Engineer: The target is an Smr/MutS family protein from Mycoplasmatota: MAKTTKSYRIDTLDIESQGYTVDEAMRELRYFIEEMKKGNKIIAKVIHGYGSTGTGGAIKKSVENYLRTLQRQKQIKAFLPGNVYFVTGYVETREKYAKFLKADGANRHSNEGITYICFREP

The starting minibinder is: MKEKFKKLAKKLLKAVEKLSKSFTEEQKKLFKKYKKEILSEVKEVDKNENAQESILYLGFLMQFDLGLLKNPEVKSIYIAVIKTYEKIKAQ

Here is the predicted structure of the unmutated complex.
């Protein structure tokens, strides 16, 4: 009996490009997080933008505040900014999720418009 | 700060090179590839803002592929490279 090869693909939510209000974006994020938990996902990615496209900065701030609250409540393990390779505070978490982050490939350079959500230990 | 960054990036490579005597042939090939790519980016640090980020990313990949993410000496130097980058960016 052979074991299947693990997939390190990261599920992605795009709330930047949809024309959402902040309230709409946060509703979509809440649904996405619940779906990831139901699916026992280890890590996911949110594309929220950062301010060069109108409301993107407000969405980013709301996403970060919400995730900070969820982490404080222990509903998620952690969240990582799109500059995860470039900040000393994330070294230990980056090591833990290294296989997923390497497979994602989209983080070669700092990207303030994305955030990773870590639900479970790999 | 850029000169310190470049020196620390080279120090990272030297720390990994000290370990290369115990590498498999496959690991030696990977290290040679990463060393070449990182040194190429070091030459660009003064004139290309993306070169610093490329070095940090390549440094992560090198550590990952060589099984060195948790090596204390390599990790300590890599953290120093990140800290120096953070200082440059804070300018």
């Amino acid at each position: 009996m052979a074991k299947t090869t693990k997939s390190y693909r990261i599920d992605t939510l795009d709330i930047e490009s949809q024309g959402y209000t902040v309230d709409e974006a946060m509703r979509e994020l809440r649904y996405f997080i619940e779906e990831m938990k139901k699916g026992n996902k280890i890590i996911a990615k949110v594309i929220h933008g950062y301010g060069s496209t109108g409301t993107g900065g407000a969405i980013k701030k709301s996403v970060e505040n919400y995730l900070r609250t969820l982490q404080r409540q222990k509903q998620i393990k952690a969240f990582l900014p799109g500059n995860v390779y470039f900040v000393t505070g994330y070294v230990e978490t980056r090591e833990k999720y290294a296989k997923f982050l390497k497979a994602d490939g989209a983080n070669r350079h700092s990207n303030e418009g994305i955030t990773y959500i870590c639900f479970r230990e790999p | 700060m850029k000169e310190k960054f470049k020196k620390l990036a080279k120090k990272l490579l030297k720390a990994v090179e000290k370990l290369s005597k115990s590498f498999t042939e496959e690991q030696k090939k990977l290290f040679k590839k990463y060393k070449k790519e990182i040194l190429s980016e070091v030459k660009e640090v003064d004139k290309n803002e993306n070169a610093q980020e490329s070095i940090l990313y390549l440094g992560f990949l090198m550590q990952f592929d060589l099984g060195l993410l948790k090596n204390p000496e390599v990790k300590s130097i890599y953290i120093a490279v990140i800290k120096t980058y953070e200082k440059i960016k804070a300018q």

Analyst: All structures and outcomes here are computational predictions about the interface, not measurements.

Engineer: The first candidate changes binder glutamate 53 to alanine and glutamate 86 to arginine. What happens?

Analyst: It is predicted to be strongly deleterious, so the starting design remains our reference. Glu53 normally hydrogen-bonds to target His109 and Ser110, and Glu86 to target Thr88. Losing those bonds could explain the result, but the candidate cannot be placed reliably.

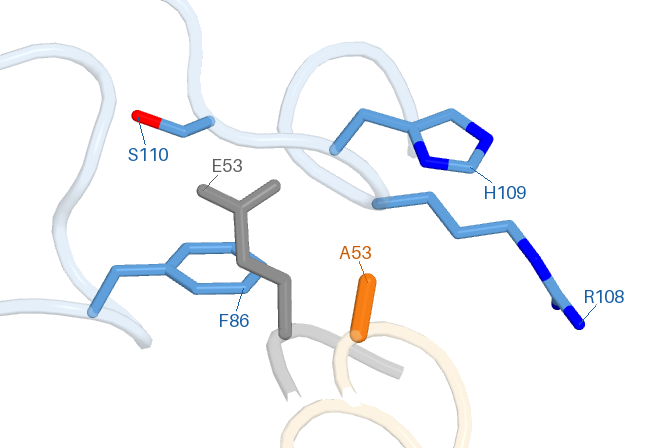
Glutamate 53 to alanine, old side chain gray and new orange, with target Phe86, His109 and Ser110 in blue. In every panel, a dashed line is a polar contact in that particular model; the discussion ignores those that don't recur across predictions.

Engineer: What about isoleucine 79 to serine with isoleucine 82 to valine?

Analyst: That is expected to hurt. Val82 still meets target Phe86, Val87 and Thr88, but Ser79 gives up the contact with target Val91. Both swaps remove nonpolar surface, so either may contribute.

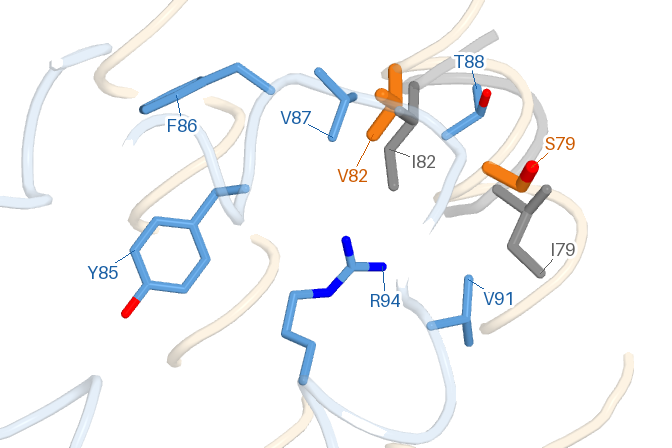
Isoleucine 79 to serine and isoleucine 82 to valine, near target Phe86, Thr88 and Val91.

Engineer: And leucine 69 to asparagine with lysine 83 to asparagine?

Analyst: The pair is predicted to be damaging. Asn69, in a loop, gains a hydrogen bond to target Glu95, but Asn83 only grazes target Thr88, where the lysine rests. Binder Lys75 also loses its salt bridge to target Glu92. The losses apparently outweigh the new bond.

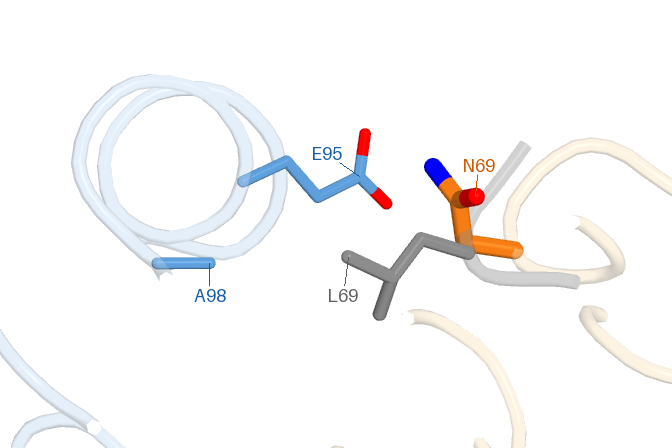
Leucine 69 to asparagine, beside target Glu95 and Ala98.

Engineer: What does changing the binder's tyrosine 85 to arginine do?

Analyst: It is predicted to be neutral, and the reference stays. Both side chains lie against target Phe86, suggesting that arginine's long stem can stand in for the ring.

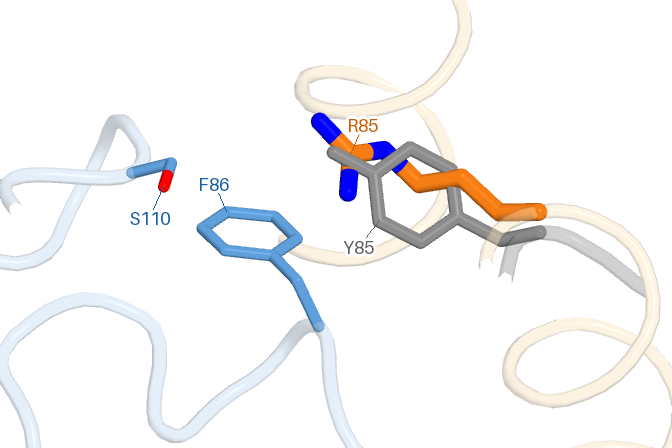
Tyrosine 85 to arginine, with target Phe86 and Ser110.

Engineer: How about leucine 61 to valine?

Analyst: This is predicted to be tolerated, with no gain, and is not kept. The shorter valine still reaches target Lys102 from helix 3.

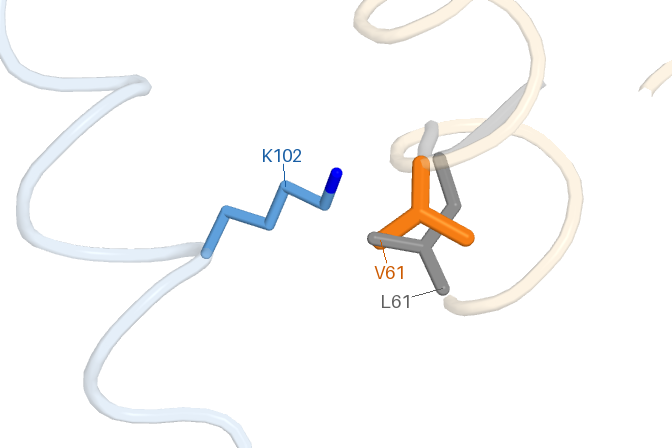
Leucine 61 to valine, beside target Lys102.

Engineer: And glutamate 86 to tyrosine?

Analyst: That swap is expected to hurt. Glu86, on helix 4, hydrogen-bonds to both the backbone and side chain of target Thr88. A bulky phenol probably cannot copy the carboxylate's arrangement, though this candidate's position is uncertain.

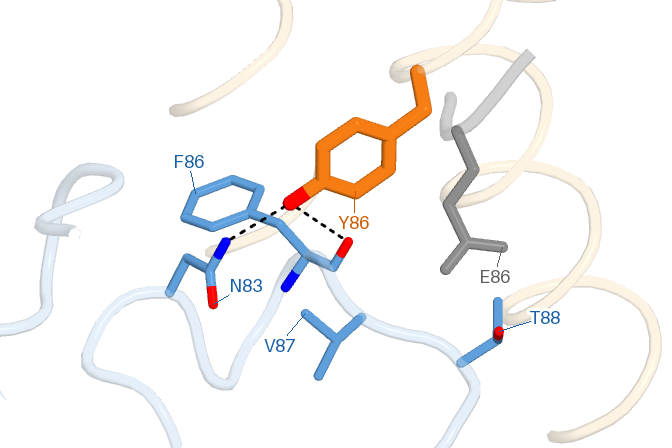
Glutamate 86 to tyrosine, near target Val87 and Thr88.

Engineer: Next is serine 54 to glutamine with isoleucine 82 to tryptophan.

Analyst: Together they are predicted to be severely damaging, and no dependable binding geometry emerges. Ser54 only skims the target, while Ile82 sits against its Phe86 to Thr88 loop. Tryptophan may crowd that loop, but glutamine could share the blame.

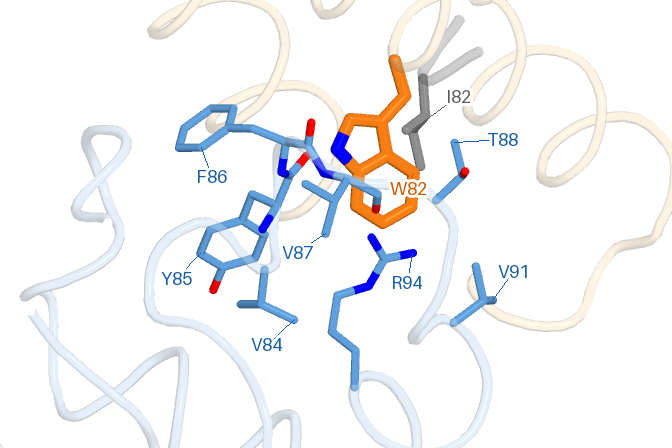
Isoleucine 82 to tryptophan, with target Phe86, Val87 and Thr88.

Engineer: What about asparagine 50 to arginine with phenylalanine 64 to leucine?

Analyst: This candidate is predicted to be highly beneficial and becomes the reference. Arg50 keeps the contact with target His109, and Leu64 those with target Ala98, Lys99 and Lys102. Binder Leu69 takes over from Lys75 in packing against target Glu95. Leucine may fit the target helix more comfortably, but such similar contacts explain little, and neither swap can take sole credit.

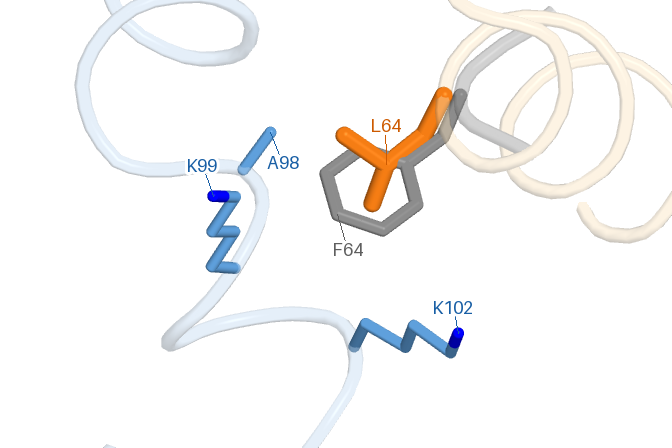
Phenylalanine 64 to leucine, facing target Ala98, Lys99 and Lys102.

Engineer: And leucine 56 to isoleucine with isoleucine 79 to threonine?

Analyst: The predicted effect is deleterious. Ile56 retains contact with target Phe86, but Thr79 leaves target Val91 for Thr88, which binder Lys83 no longer reaches. As with serine, a polar residue at 79 may be a poor partner for valine.

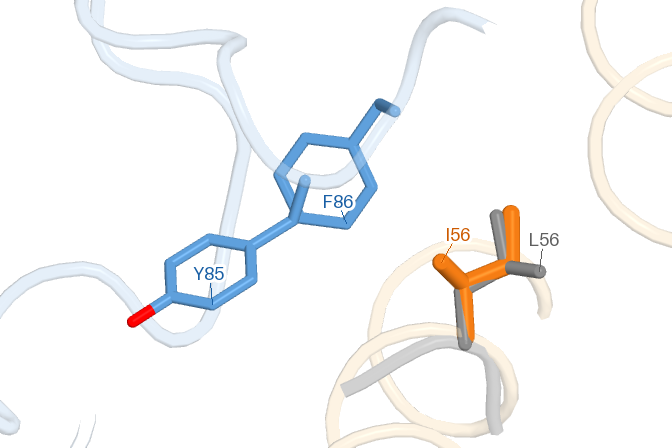
Leucine 56 to isoleucine, near target Tyr85 and Phe86.

Engineer: How does leucine 56 to arginine fare with isoleucine 82 to glutamate?

Analyst: It is expected to hurt badly. Arg56 adds hydrogen bonds to the target backbone at Tyr85 and Phe86, and Glu82 forms a salt bridge with target Arg94. However, position 82 loses target Phe86 and Val87. The new bonds probably cannot repay the cost of burying charges in a nonpolar patch.

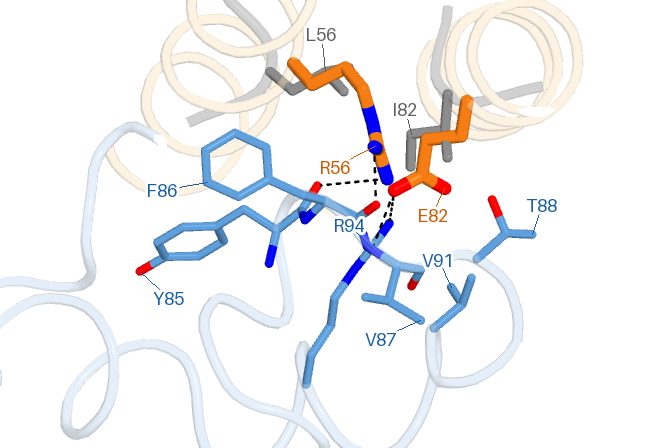
Leucine 56 to arginine and isoleucine 82 to glutamate, around target Tyr85, Phe86 and Arg94.

Engineer: What about tyrosine 78 to histidine?

Analyst: That is expected to help, and it joins the reference. Tyr78 only brushes target Tyr85 and Arg94, and His78 makes no consistent target contact, so the contacts leave this gain unexplained.

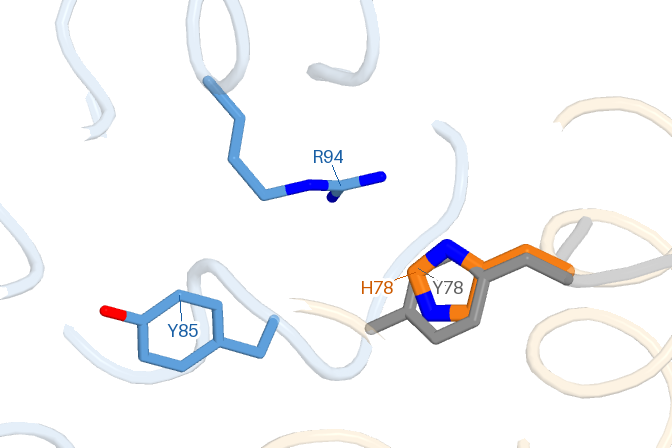
Tyrosine 78 to histidine, with target Tyr85 and Arg94.

Engineer: And phenylalanine 60 to tryptophan?

Analyst: It is predicted to be very damaging. Phe60, on helix 3, nestles against target Tyr85, Arg94 and Ala98. Tryptophan keeps these and also reaches target Leu101 and Lys102. The larger ring may strain the fit even as it touches more residues.

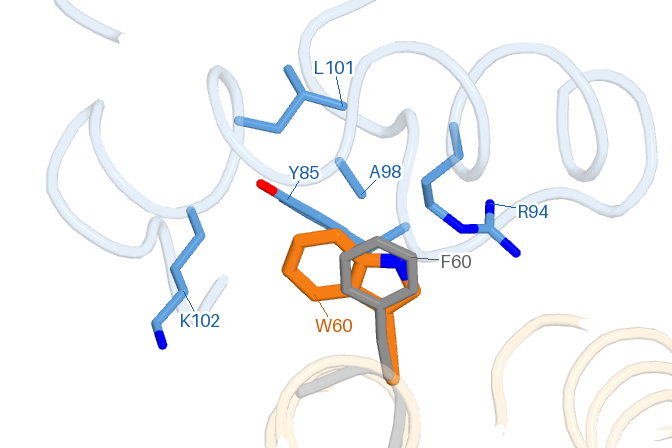
Phenylalanine 60 to tryptophan, among target Tyr85, Arg94, Ala98, Leu101 and Lys102.

Engineer: Next comes glutamate 53 to histidine with phenylalanine 60 to leucine.

Analyst: The prediction is strongly deleterious. His53 touches target Phe86 and His109 but lacks glutamate's hydrogen bonds, while Leu60 falls short of target Ala98. A new salt bridge from binder Lys89 to target Glu112 does not appear to compensate.

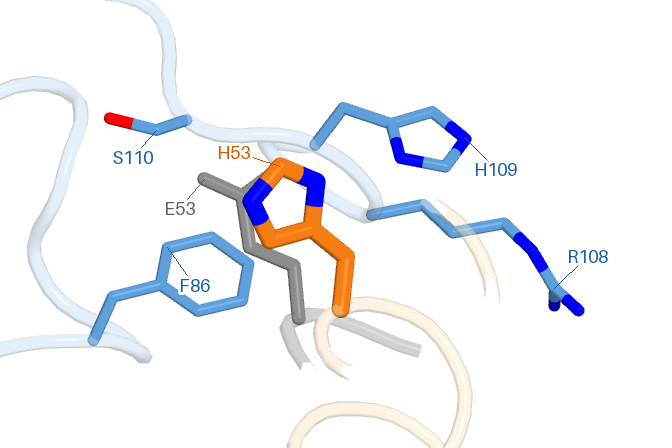
Glutamate 53 to histidine, beside target Phe86, His109 and Ser110.

Engineer: What if the swaps are glutamate 53 to tyrosine and phenylalanine 60 to isoleucine?

Analyst: These too are expected to hurt greatly. The modelled complex is too uncertain to reveal new contacts. Removing both the hydrogen-bonding carboxylate and the phenyl ring is a plausible cause.

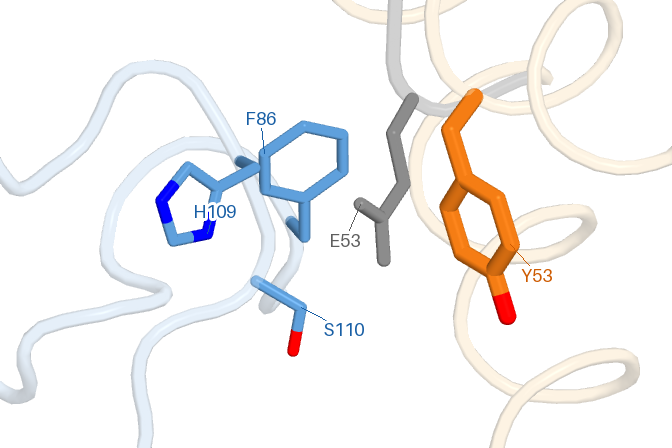
Glutamate 53 to tyrosine, with target Phe86, His109 and Ser110.

Engineer: And leucine 64 to aspartate with isoleucine 79 to valine?

Analyst: That pair is predicted to be highly damaging. Asp64 trades leucine's packing against target Ala98 and Lys102 for a salt bridge to that lysine, and Val79 hardly reaches target Val91. Nonpolar coverage seems to matter more here than another charge pair.

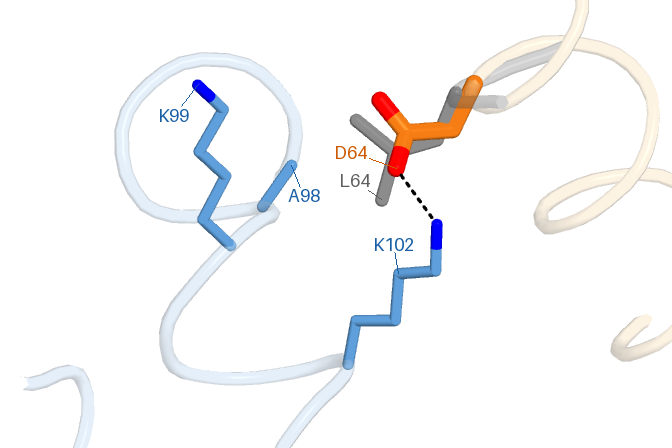
Leucine 64 to aspartate, facing target Ala98, Lys99 and Lys102.

Engineer: How about leucine 61 to valine, now with proline 72 to lysine?

Analyst: This is predicted to be advantageous, and both swaps enter the reference. Position 61 still meets target Lys102, and neither residue at 72 makes lasting target contact. Valine's earlier neutrality points toward Lys72, perhaps through an effect on helix 4, but the reference has since changed, so that remains an inference.

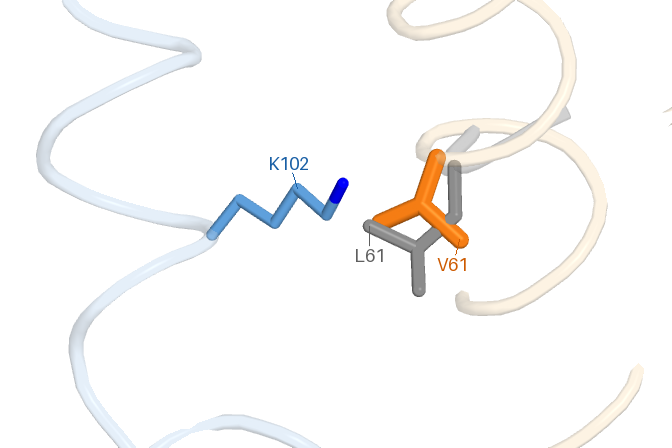
Leucine 61 to valine, next to target Lys102.

Engineer: What does tyrosine 34 to glutamine do?

Analyst: It is expected to hurt. Tyr34, on helix 2, has only a glancing contact with target Lys102, which glutamine lacks. Binder Glu86 also loses packing and a hydrogen bond with target Thr88, suggesting that the tyrosine indirectly supports the binder's alignment.

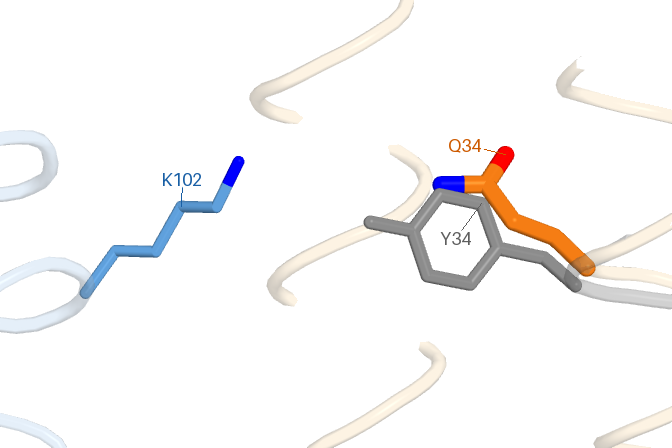
Tyrosine 34 to glutamine, near target Lys102.

Engineer: And tyrosine 57 to alanine?

Analyst: That is predicted to be severely deleterious. Tyr57 lies against target Tyr85 and Arg108 and hydrogen-bonds to the arginine. Alanine instead touches target Phe86 and Asn107, and binder Glu53 loses its packing against target His109. Without the ring, helix 3 probably settles differently.

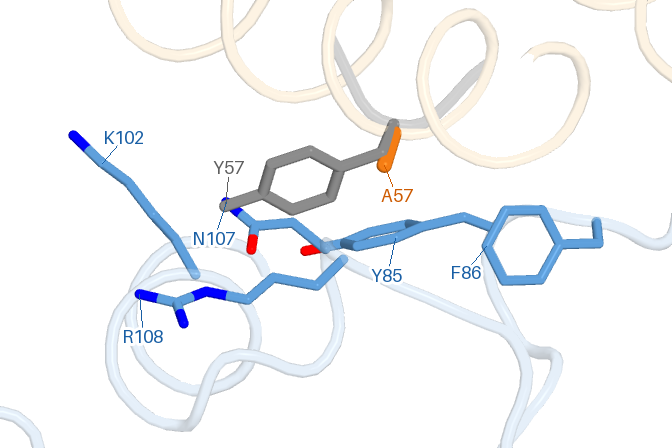
Tyrosine 57 to alanine, among target Tyr85, Phe86, Asn107 and Arg108.

Engineer: What about lysine 70 to alanine with isoleucine 82 to leucine?

Analyst: The candidate is predicted to be deleterious. Ala70 removes a salt bridge from the binder's loop to target Glu95, while Leu82 keeps isoleucine's partners. The lost charge pair may be responsible, though leucine's different branching could also matter.

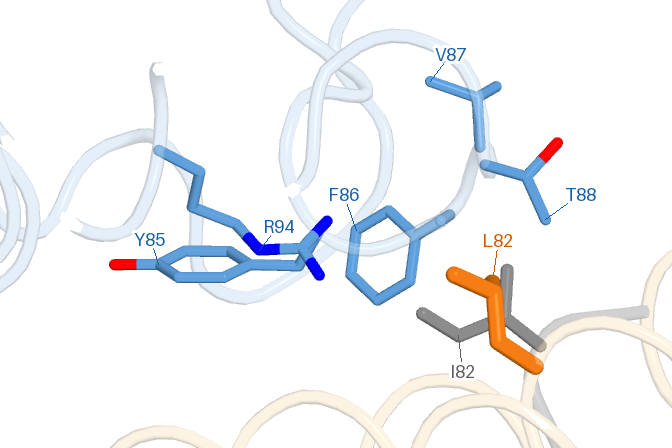
Isoleucine 82 to leucine, beside target Phe86, Val87 and Thr88.

Engineer: Which design comes out best overall?

Analyst: The one carrying Arg50, Val61, Leu64, Lys72 and His78, a combination predicted to be highly beneficial relative to the start, with a confidently modelled interface: MKEKFKKLAKKLLKAVEKLSKSFTEEQKKLFKKYKKEILSEVKEVDKNERAQESILYLGFVMQLDLGLLKNKEVKSIHIAVIKTYEKIKAQ

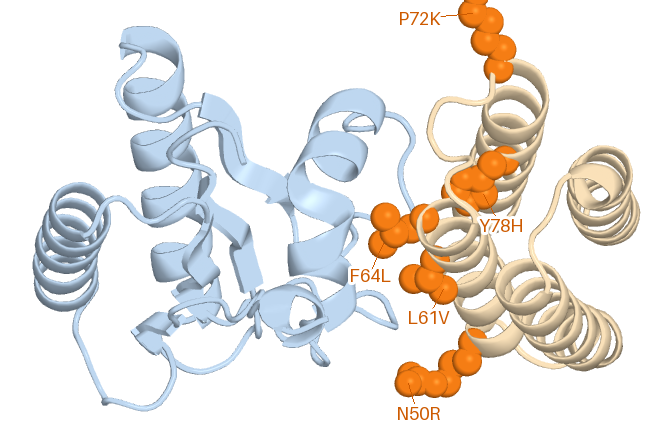
The final complex, target pale blue and binder pale orange, with side chains that differ from the start as orange spheres.

Engineer: So what does this target want from a binder?

Analyst: The predictions favor a closely fitted nonpolar center with polar anchors around it, mostly on binder helices 3 and 4. In the center, Leu56 and Ile82 cover target Phe86, Tyr57 and Phe60 set their rings against target Tyr85, and Ile79 meets target Val91. Aliphatic residues at 61 and 64 suit the target helix around Lys102.

At the edges, they favor glutamates at 53 and 86 to hydrogen-bond with the target loops, Lys70 and Lys75 opposite target Glu95, and Asp65 opposite target Lys102. Binder position 85 accepts tyrosine or arginine, and residues with little direct contact, such as 34 and 78, still matter.

They argue against enlarging Phe60, trimming Tyr57 or replacing the anchoring glutamates. Paired swaps also caution against small or polar residues at 79, extra bulk at 82, and charges at 56, 64 or 82, even where those charges make new bonds.